# Fitting an antibody to a small bacterial protein

A surface that mixes oily side chains, charged groups and exposed backbone poses a chemical problem: a binder must cover the nonpolar parts without leaving buried polar groups unpaired. The target here, UPF0434 protein GEU93_05690 from Actinomycetes, presents such a site, and the binder is an antibody Fv. Every structure and every shift in binding comes from computation, not experiment.

Target sequence: MNVDPGLLEILVCPACRAGLAVNEDTSELLCTGCGLAFPVHDDIPVLLVDEARRPDDESASDETAARPDDQGE

Starting design: VH: EVQLVQSGAEVKKPGSSVKVSCKASGYDFDKYYMHWVRQAPGQGLEWIGEIPSFAVLLNYNQKFKDRATLTVDKSTSTAYMELSSLRSEDTAVYYCARATAKGRRLYGMDIWGQGTLVTVSS VL: DIQMTQSPSSVSASVGDRVTITCKASQGIGDSLAWYQQKPGKSPKLLIYAADNLESGVPSRFSDSGSGTDFTLTISSLQPEDFATYFCQQYKSVPETFGGGTKVEIK

Here is the predicted structure of the unmutated complex.
Amino acid sequence: MNVDPGLLEILVCPACRAGLAVNEDTSELLCTGCGLAFPVHDDIPVLLVDEARRPDDESASDETAARPDDQGE
Amino acid sequence: EVQLVQSGAEVKKPGSSVKVSCKASGYDFDKYYMHWVRQAPGQGLEWIGEIPSFAVLLNYNQKFKDRATLTVDKSTSTAYMELSSLRSEDTAVYYCARATAKGRRLYGMDIWGQGTLVTVSS
Amino acid sequence: DIQMTQSPSSVSASVGDRVTITCKASQGIGDSLAWYQQKPGKSPKLLIYAADNLESGVPSRFSDSGSGTDFTLTISSLQPEDFATYFCQQYKSVPETFGGGTKVEIK
């Protein structure tokens, strides 16, 4: 995928407002705060929470692998 | 001069759709998110959603998830908000406003359009 | 959703008075708070962003204090042009939400 680095610098996670990291292997933008992974289709980020891959889709047990809800700062 | 200029007022029937335009000038359109906010008569402000200039979409208030569509046309530096299945409670002034993220620190909405009154009545 | 509770809903004050408006978030928002002024028939105008940053061109009589969940907008010496409705806004999480507004009336 080819997303303009300048645009990546200004993009934030739509759920938690943390920065996004590129995963070239999966063509995703990974939220560094909550772990949601957003698809990139034809070099266009799809920043939709409803279409994001969750870091662990067992919501009741997600307390050790990621911090999807960091409200501290 | 930084400006957001919105399309004119609209009168709509229930069940129809409206598309409001917001033309930006005087700044680098790609460096800012565009937000949409509405205000019913005599009431407070309600956030509809946000779109960066290059994304298909966005982040939106779940209240509108099935009815609101935000788009941009980078070639004209114009943002659009479309709201479908209009109801009388959608009567409001609709604003576009720009904001940006800078080092994970989001700024407020520093420039607002003049507002577009959408009246939904039978 | 983070609820923003703003009080009072209205205040009547004289020119020169100190006016305070409070805004409470239902969850911690750090410093992701803005204040807006809106005059009748006009768009909102940004006064303060990131809780403690005065927007360019805004008079220094406007200030914010607080953090986390409790924020206060202060107008240190009310002027005739300060007659308006004031809104707080959180932008920490989605959806972004506004306080219900405070109408400031000049006696």
């Amino acid at each position: 995928m080819n997303v303009d680095p300048g645009l990546l610098e200004i993009l934030v996670c739509p759920a938690c407002r943390a920065g996004l990291a590129v995963n070239e292997d999966t063509s995703e933008l990974l939220c560094t705060g909550c772990g949601l992974a957003f698809p990139v289709h034809d070099d266009i980020p799809v920043l939709l929470v409803d279409e994001a891959r969750r870091p662990d889709d067992e919501s009741a047990s997600d307390e050790t692998a990621a911090r999807p809800d960091d409200q501290g700062e | 001069e930084v400006q957001l200029v919105q399309s004119g007022a609209e009168v709509k029937k229930p069940g129809s759709s409206v598309k409001v335009s917001c033309k930006a000038s005087g700044y680098d359109f790609d460096k800012y998110y565009m937000h949409w906010v509405r205000q019913a008569p005599g009431q407070g402000l309600e956030w509809i959603g946000e779109i960066p200039s290059f994304a298909v979409l966005l982040n939106y208030n779940q209240k509108f998830k099935d009815r609101a569509t935000l788009t941009v046309d980078k070639s004209t530096s114009t943002a659009y908000m479309e709201l479908s299945s209009l109801r009388s409670e959608d009567t409001a002034v609709y604003y576009c406003a720009r904001a940006t993220a800078k080092g994970r620190r989001l700024y407020g909405m520093d420039i607002w359009g003049q507002g577009t009154l959408v009246t939904v009545s039978s | 959703d983070i609820q923003m509770t703003q009080s009072p809903s209205s205040v009547s004050a004289s020119v020169g008075d100190r006016v305070t408006i409070t805004c409470k978030a239902s969850q911690g928002i750090g410093d992701s708070l803005a204040w807006y002024q809106q005059k009748p028939g006009k768009s909102p105008k940004l006064l303060i962003y990131a809780a403690d940053n005065l927007e360019s061109g805004v008079p220094s009589r406007f200030s914010d204090s607080g953090s986390g969940t409790d924020f206060t907008l202060t107008i240190s010496s009310l002027q005739p042009e300060d007659f308006a409705t004031y809104f707080c806004q959180q932008y920490k999480s989605v959806p972004e939400t506004f306080g219900g507004g405070t109408k400031v009336e000049i006696k």

Residues are numbered sequentially along each chain. The starting design cannot be placed reliably on the target, so its contacts are unknown.

## Round 1

Do light-chain Lys92→Val and Val94→Gln, both in CDR-L3, reduce the binder's hold on the target? Yes, the predicted hold is reduced, and both are dropped. One removes a positive charge and the other adds a polar amide, but their effects cannot be separated.

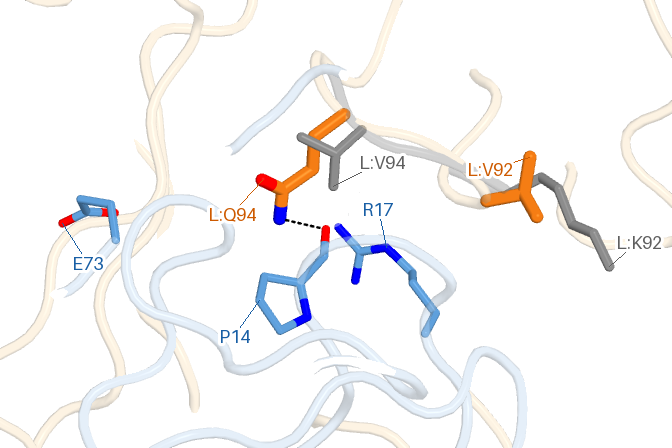
Light-chain Lys92→Val and Val94→Gln appear with target Pro14, Arg17 and Glu73, with old side chains gray, new ones orange and target residues blue. Dashes in these pictures mark polar contacts in a single prediction; the description keeps to bonds found in a majority of the models.

## Round 2

Does heavy-chain Arg104→Lys, in CDR-H3, hurt binding? No, predicted binding is essentially unchanged, and the starting design stays. Both side chains are long and positive, which may make them interchangeable here.

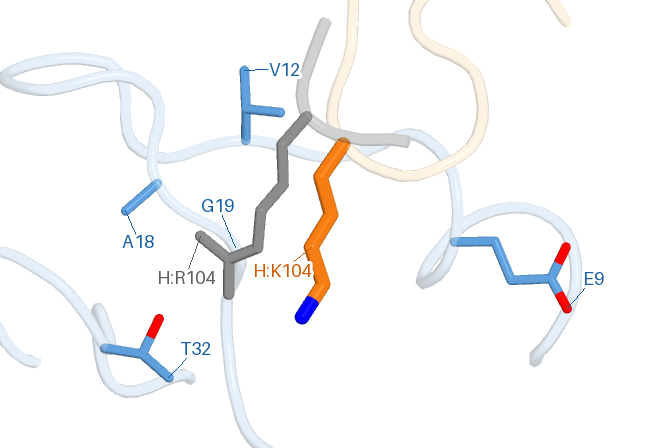
Heavy-chain Arg104→Lys is shown with target Glu9, Val12, Ala18, Gly19 and Thr32.

## Round 3

With heavy-chain Lys31→Phe in CDR-H1 and Leu58→Ile in CDR-H2, is binding tightened or loosened? Loosened, by the look of the prediction, so neither is kept. An aromatic ring replaces a charge and a branch moves closer to the backbone, but no dependable contacts explain the loss.

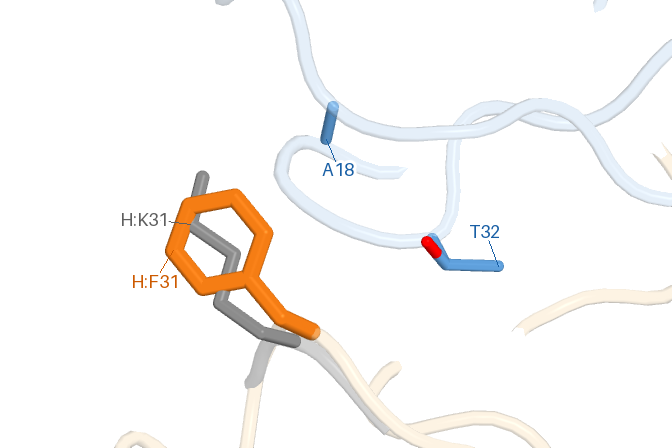
Heavy-chain Lys31→Phe appears with target Ala18 and Thr32, the old binder overlaid on the new pose.

## Round 4

Is binding lost with heavy-chain Lys31→Val alone? No, it is predicted to be preserved, though valine is not adopted. The charge seems dispensable, suggesting that the previous loss involves the phenylalanine ring, the isoleucine or both.

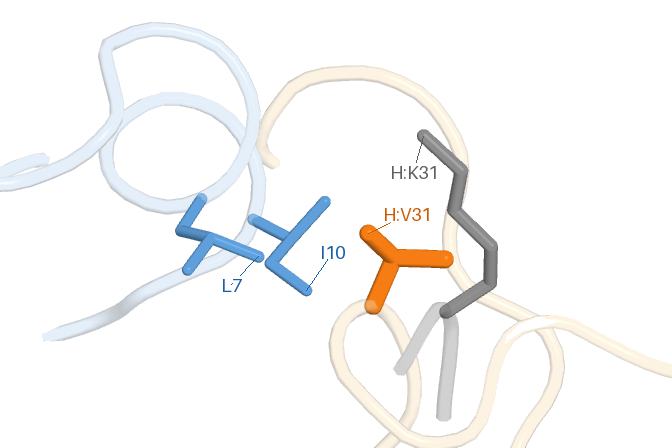
Heavy-chain Lys31→Val is shown with target Leu7 and Ile10.

## Round 5

Is light-chain Gly28→Asn, in CDR-L1, harmful or helpful? Neither, according to the prediction. Glycine stays, although the loop apparently tolerates a polar side chain.

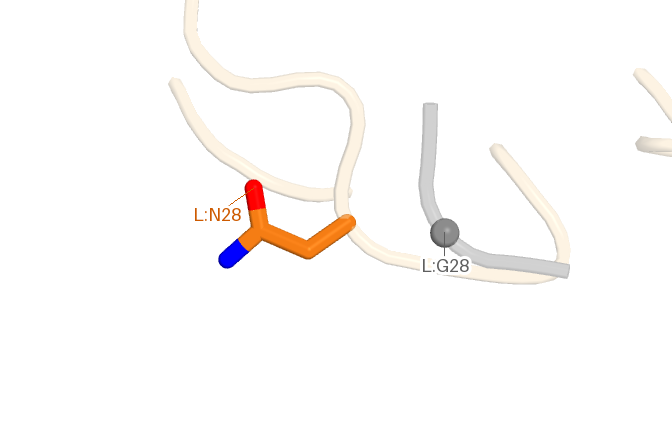
Light-chain Gly28→Asn has no target residue near enough to draw.

## Round 6

Does heavy-chain Tyr33→Phe, in CDR-H1, enhance binding? No, it reduces computed binding and is discarded. Only the hydroxyl is removed, so that group may supply a useful hydrogen bond.

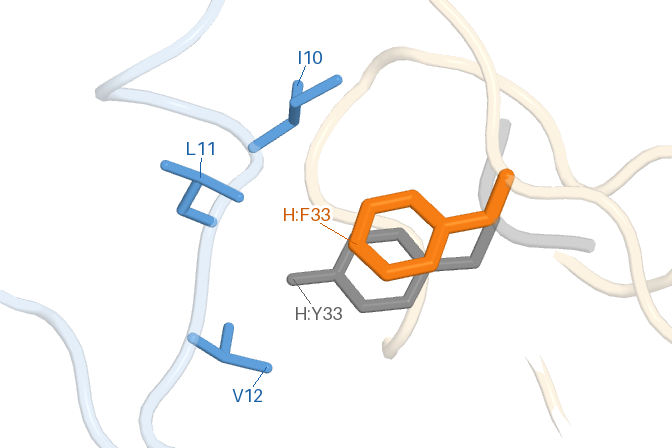
Heavy-chain Tyr33→Phe appears with target Ile10, Leu11 and Val12.

## Round 7

Does heavy-chain Leu106→Trp, in CDR-H3, weaken the hold on the target? No, the modelled hold is about the same, and leucine remains. The much larger side chain seems to be accommodated without benefit.

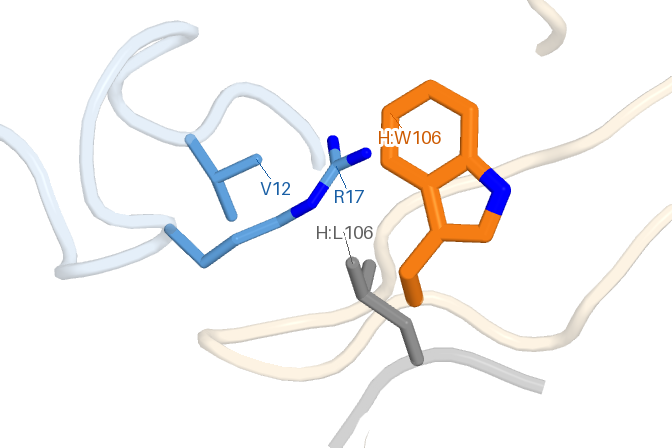
Heavy-chain Leu106→Trp is shown with target Val12 and Arg17.

## Round 8

Does light-chain Gly28→Ala hurt binding? No, expected binding is essentially unchanged, and glycine again stays. With both alanine and asparagine tolerated, glycine's flexibility is probably unimportant here.

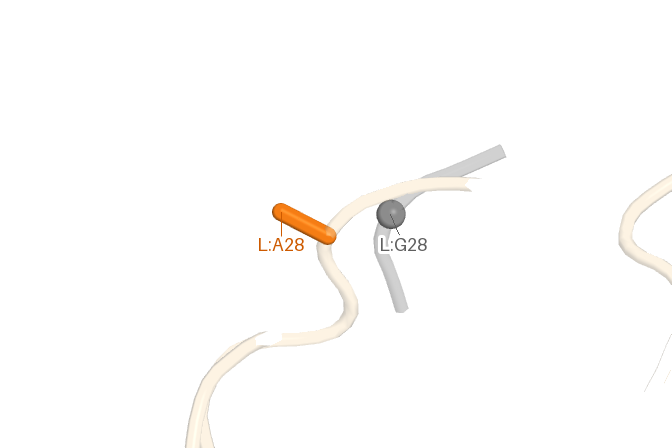
Light-chain Gly28→Ala appears with no target residue within drawing distance.

## Round 9

With light-chain Gln27→His in CDR-L1 and Ser93→Gln in CDR-L3, is binding tightened or loosened? Seemingly neither, as modelled, so the pair is set aside. Both positions remain polar, which may limit the effect.

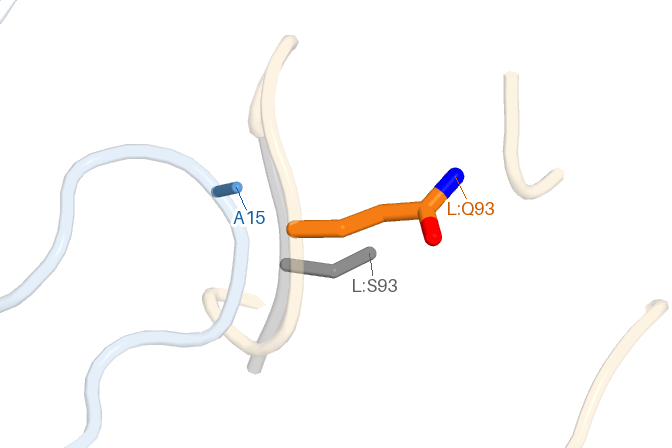
Light-chain Ser93→Gln is shown with target Ala15.

## Round 10

Is binding lost with heavy-chain Phe54→Leu, in CDR-H2, together with Arg104→Lys? No, computed binding is preserved, but the pair is not carried forward. Keeping the first position nonpolar and the second positive may be enough.

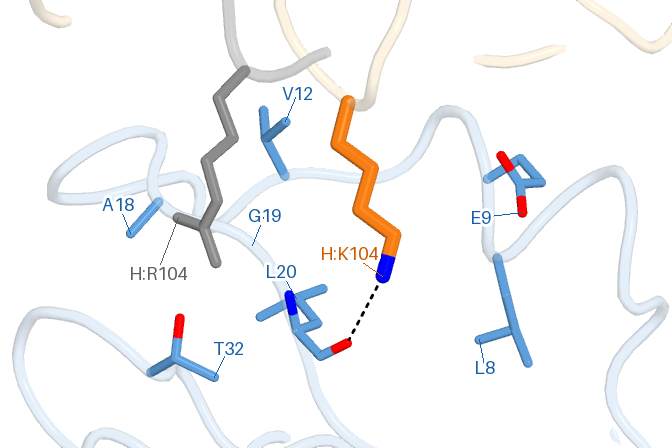
Heavy-chain Arg104→Lys appears with target residues including Leu8, Glu9, Gly19 and Leu20.

## Round 11

Is heavy-chain Asp30→Thr, in CDR-H1, harmful or helpful when paired with Phe54→Leu? Apparently neither, in the prediction, and the starting design stands. It does not seem to depend on this carboxylate or this aromatic ring.

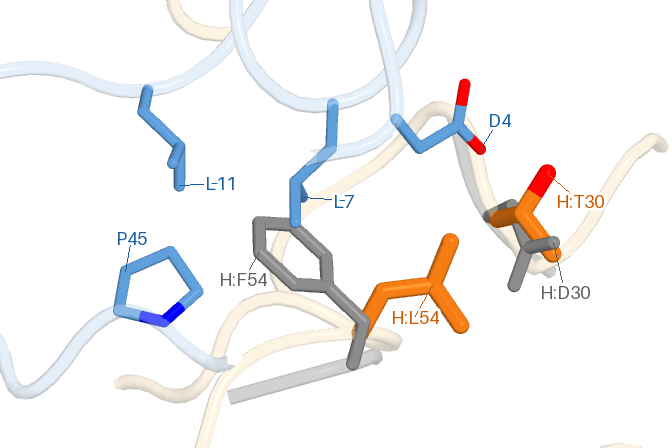
Heavy-chain Asp30→Thr and Phe54→Leu are shown with target Asp4, Leu7, Leu11 and Pro45.

## Round 12

Does combining heavy-chain Asp30→Thr with Glu50→Arg, in CDR-H2, enhance binding? No, it reduces predicted binding, and both are dropped. Since the threonine is tolerated in round 11, the charge reversal is the likelier cause, though it is not tested alone.

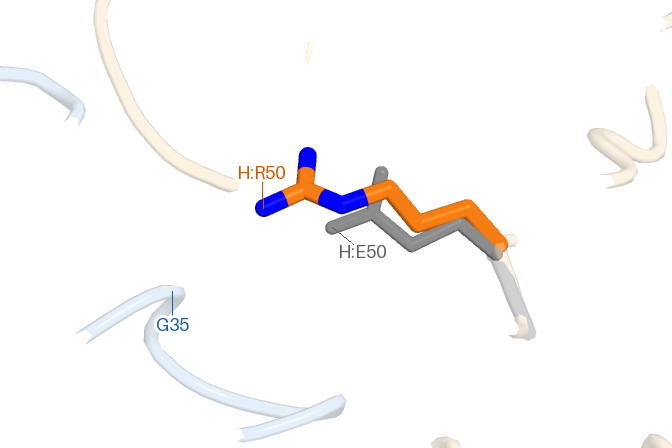
Heavy-chain Glu50→Arg appears with target Gly35, the old binder overlaid on the new pose.

## Round 13

Does heavy-chain Asn59→Tyr, in CDR-H2, reduce the binder's hold? Yes, the modelled hold weakens, so asparagine stays. A bulky ring may fit poorly where a small amide sits.

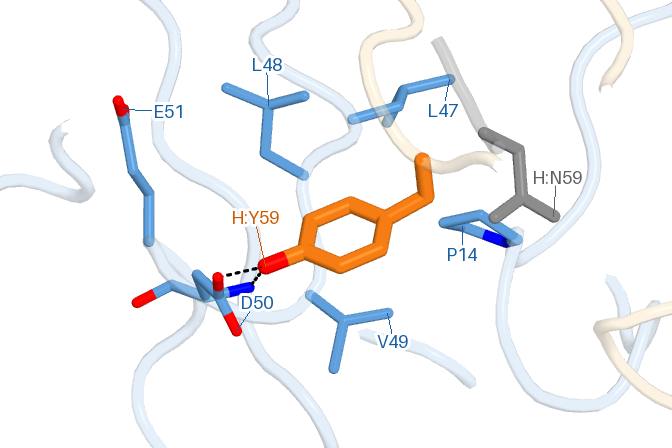
Heavy-chain Asn59→Tyr appears with target residues including Pro14, Leu47 and Asp50, the old binder overlaid on the new pose.

## Round 14

Do heavy-chain Glu50→Asp and Arg104→His hurt binding? Yes, they are predicted to hurt it, and neither is kept. Aspartate shortens the acid's reach, while histidine is shorter than arginine and mostly uncharged. Either could be responsible.

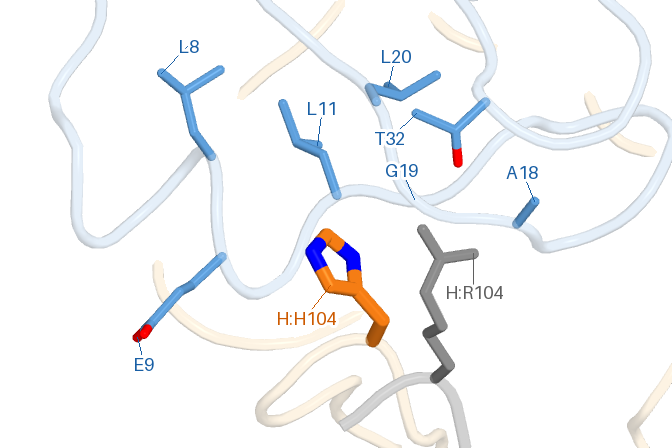
Heavy-chain Arg104→His is shown with target residues including Leu8, Glu9, Gly19 and Leu20.

## Round 15

Heavy-chain Leu57, in CDR-H2, and Arg104 have no established partners in the starting design. With Leu57→Tyr and Arg104→Lys, is binding tightened or loosened? Tightened, by the look of the prediction, and this becomes the best design so far.

The binder now has a credible position on the target. Heavy-chain Tyr57 rests against target Pro14 and Leu47, while heavy-chain Lys104 finds no consistent partner. Because the lysine alone makes little difference in round 2, tyrosine probably drives the gain, perhaps because its broad ring spans nonpolar groups on a loop and a strand.

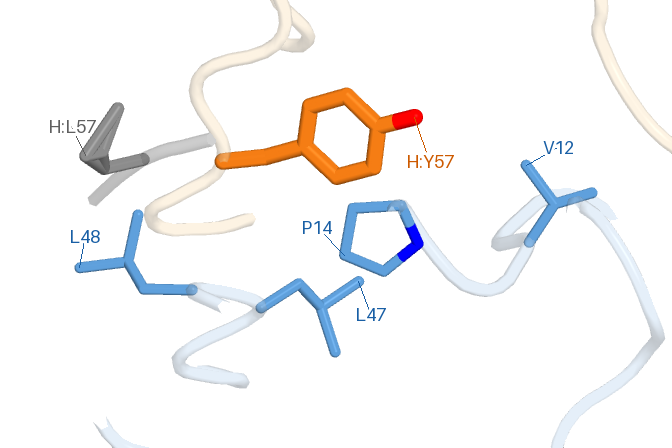
Heavy-chain Leu57→Tyr appears with target Val12, Pro14, Leu47 and Leu48.

## Round 16

In CDR-H2 of the best design so far, heavy-chain Pro52 makes no lasting target contact. Heavy-chain Val56 touches target Val46 and Leu48 and forms backbone-to-backbone hydrogen bonds with target Pro45 and Leu47. Is binding lost with Pro52→Tyr and Val56→Ile? No, a large gain is predicted, and both are carried forward.

Heavy-chain Tyr52 lies against Leu7, Ile10 and Leu11 in and just after the target's helix. Heavy-chain Ile56 keeps valine's contacts and also reaches target Ile44. Elsewhere, heavy-chain Tyr33 gains a hydrogen bond to the backbone of target Ile10, and heavy-chain Phe54 loses contact with target Leu7. Burying more nonpolar surface plausibly explains the gain, but neither mutation can be credited separately.

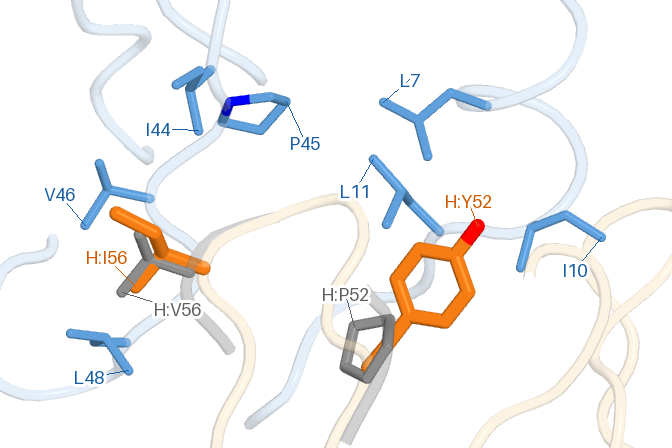
Heavy-chain Pro52→Tyr and Val56→Ile appear with target residues including Leu7, Ile10, Leu11, Ile44, Val46 and Leu48.

## Round 17

Heavy-chain Ala55, also in CDR-H2, touches target Pro45. Is Ala55→Val harmful or helpful? Helpful, apparently: predicted binding improves over the best design so far, and valine is kept.

It retains target Pro45 and adds Leu7 and Leu11, while heavy-chain Lys104 gains contact with target Leu8. Valine's extra methyl groups probably fill a nonpolar gap between the target's helix and strand.

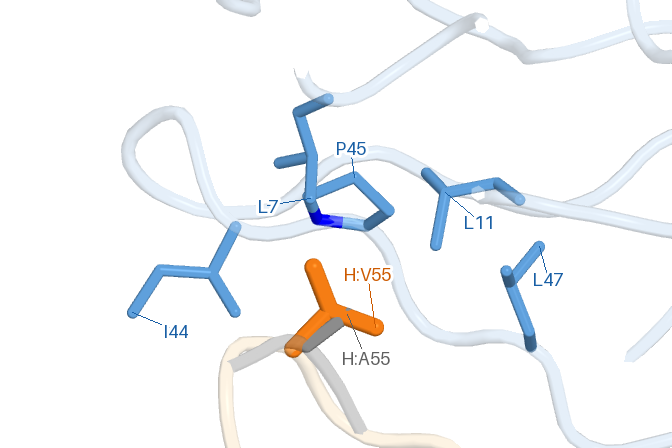
Heavy-chain Ala55→Val is shown with target Leu7, Leu11, Ile44, Pro45 and Leu47.

## What this target wants from a binder

The best design overall comes from round 17 and is predicted to bind far better than the start. It carries heavy-chain Pro52→Tyr, Ala55→Val, Val56→Ile, Leu57→Tyr and Arg104→Lys.

Final design: VH: EVQLVQSGAEVKKPGSSVKVSCKASGYDFDKYYMHWVRQAPGQGLEWIGEIYSFVIYLNYNQKFKDRATLTVDKSTSTAYMELSSLRSEDTAVYYCARATAKGKRLYGMDIWGQGTLVTVSS VL: DIQMTQSPSSVSASVGDRVTITCKASQGIGDSLAWYQQKPGKSPKLLIYAADNLESGVPSRFSDSGSGTDFTLTISSLQPEDFATYFCQQYKSVPETFGGGTKVEIK

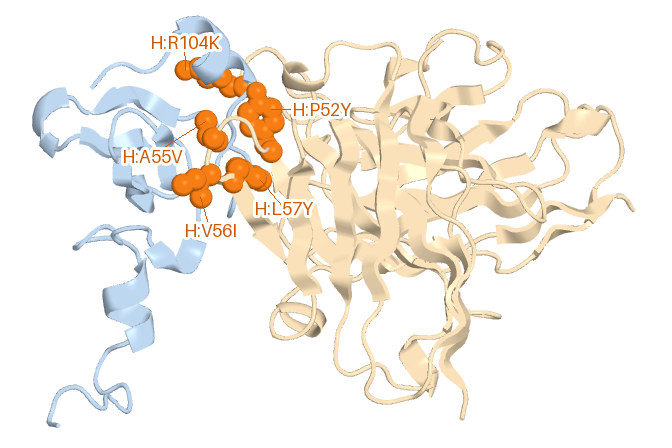
The final complex shows the target in pale blue and the binder in pale orange, with mutated side chains as orange spheres.

The predictions favor a heavy-chain CDR-H2 that covers the target's nonpolar surface. That means aromatic rings at 52 and 57, facing target Leu7, Ile10 and Leu11 and target Pro14 and Leu47 respectively, and branched nonpolar side chains at 55 and 56. The backbone at 56 pairs with the target's strand.

They also favor keeping the polar partners around this core. In the final model, heavy-chain Tyr33 hydrogen-bonds to the target backbone at Ile10 and Val12, and heavy-chain Asn59 does so at Pro14. Target Arg17 forms salt bridges with heavy-chain Glu50 and light-chain Glu96, and target Asp50 pairs with heavy-chain framework Lys65. In CDR-H3, heavy-chain Ala101 and Leu106 touch target Ile10 and Arg17 respectively, while heavy-chain Lys104 lies along target Leu8, Glu9 and Gly19 and hydrogen-bonds to the target backbone at Glu9 and Leu20.

Judged on the starting design, the predictions argue against removing the hydroxyl of heavy-chain Tyr33 or placing tyrosine at heavy-chain 59. Less certainly, since these come from paired mutations, they disfavor reversing or shortening heavy-chain Glu50, combining heavy-chain Phe31 with Ile58, and combining light-chain Val92 with Gln94.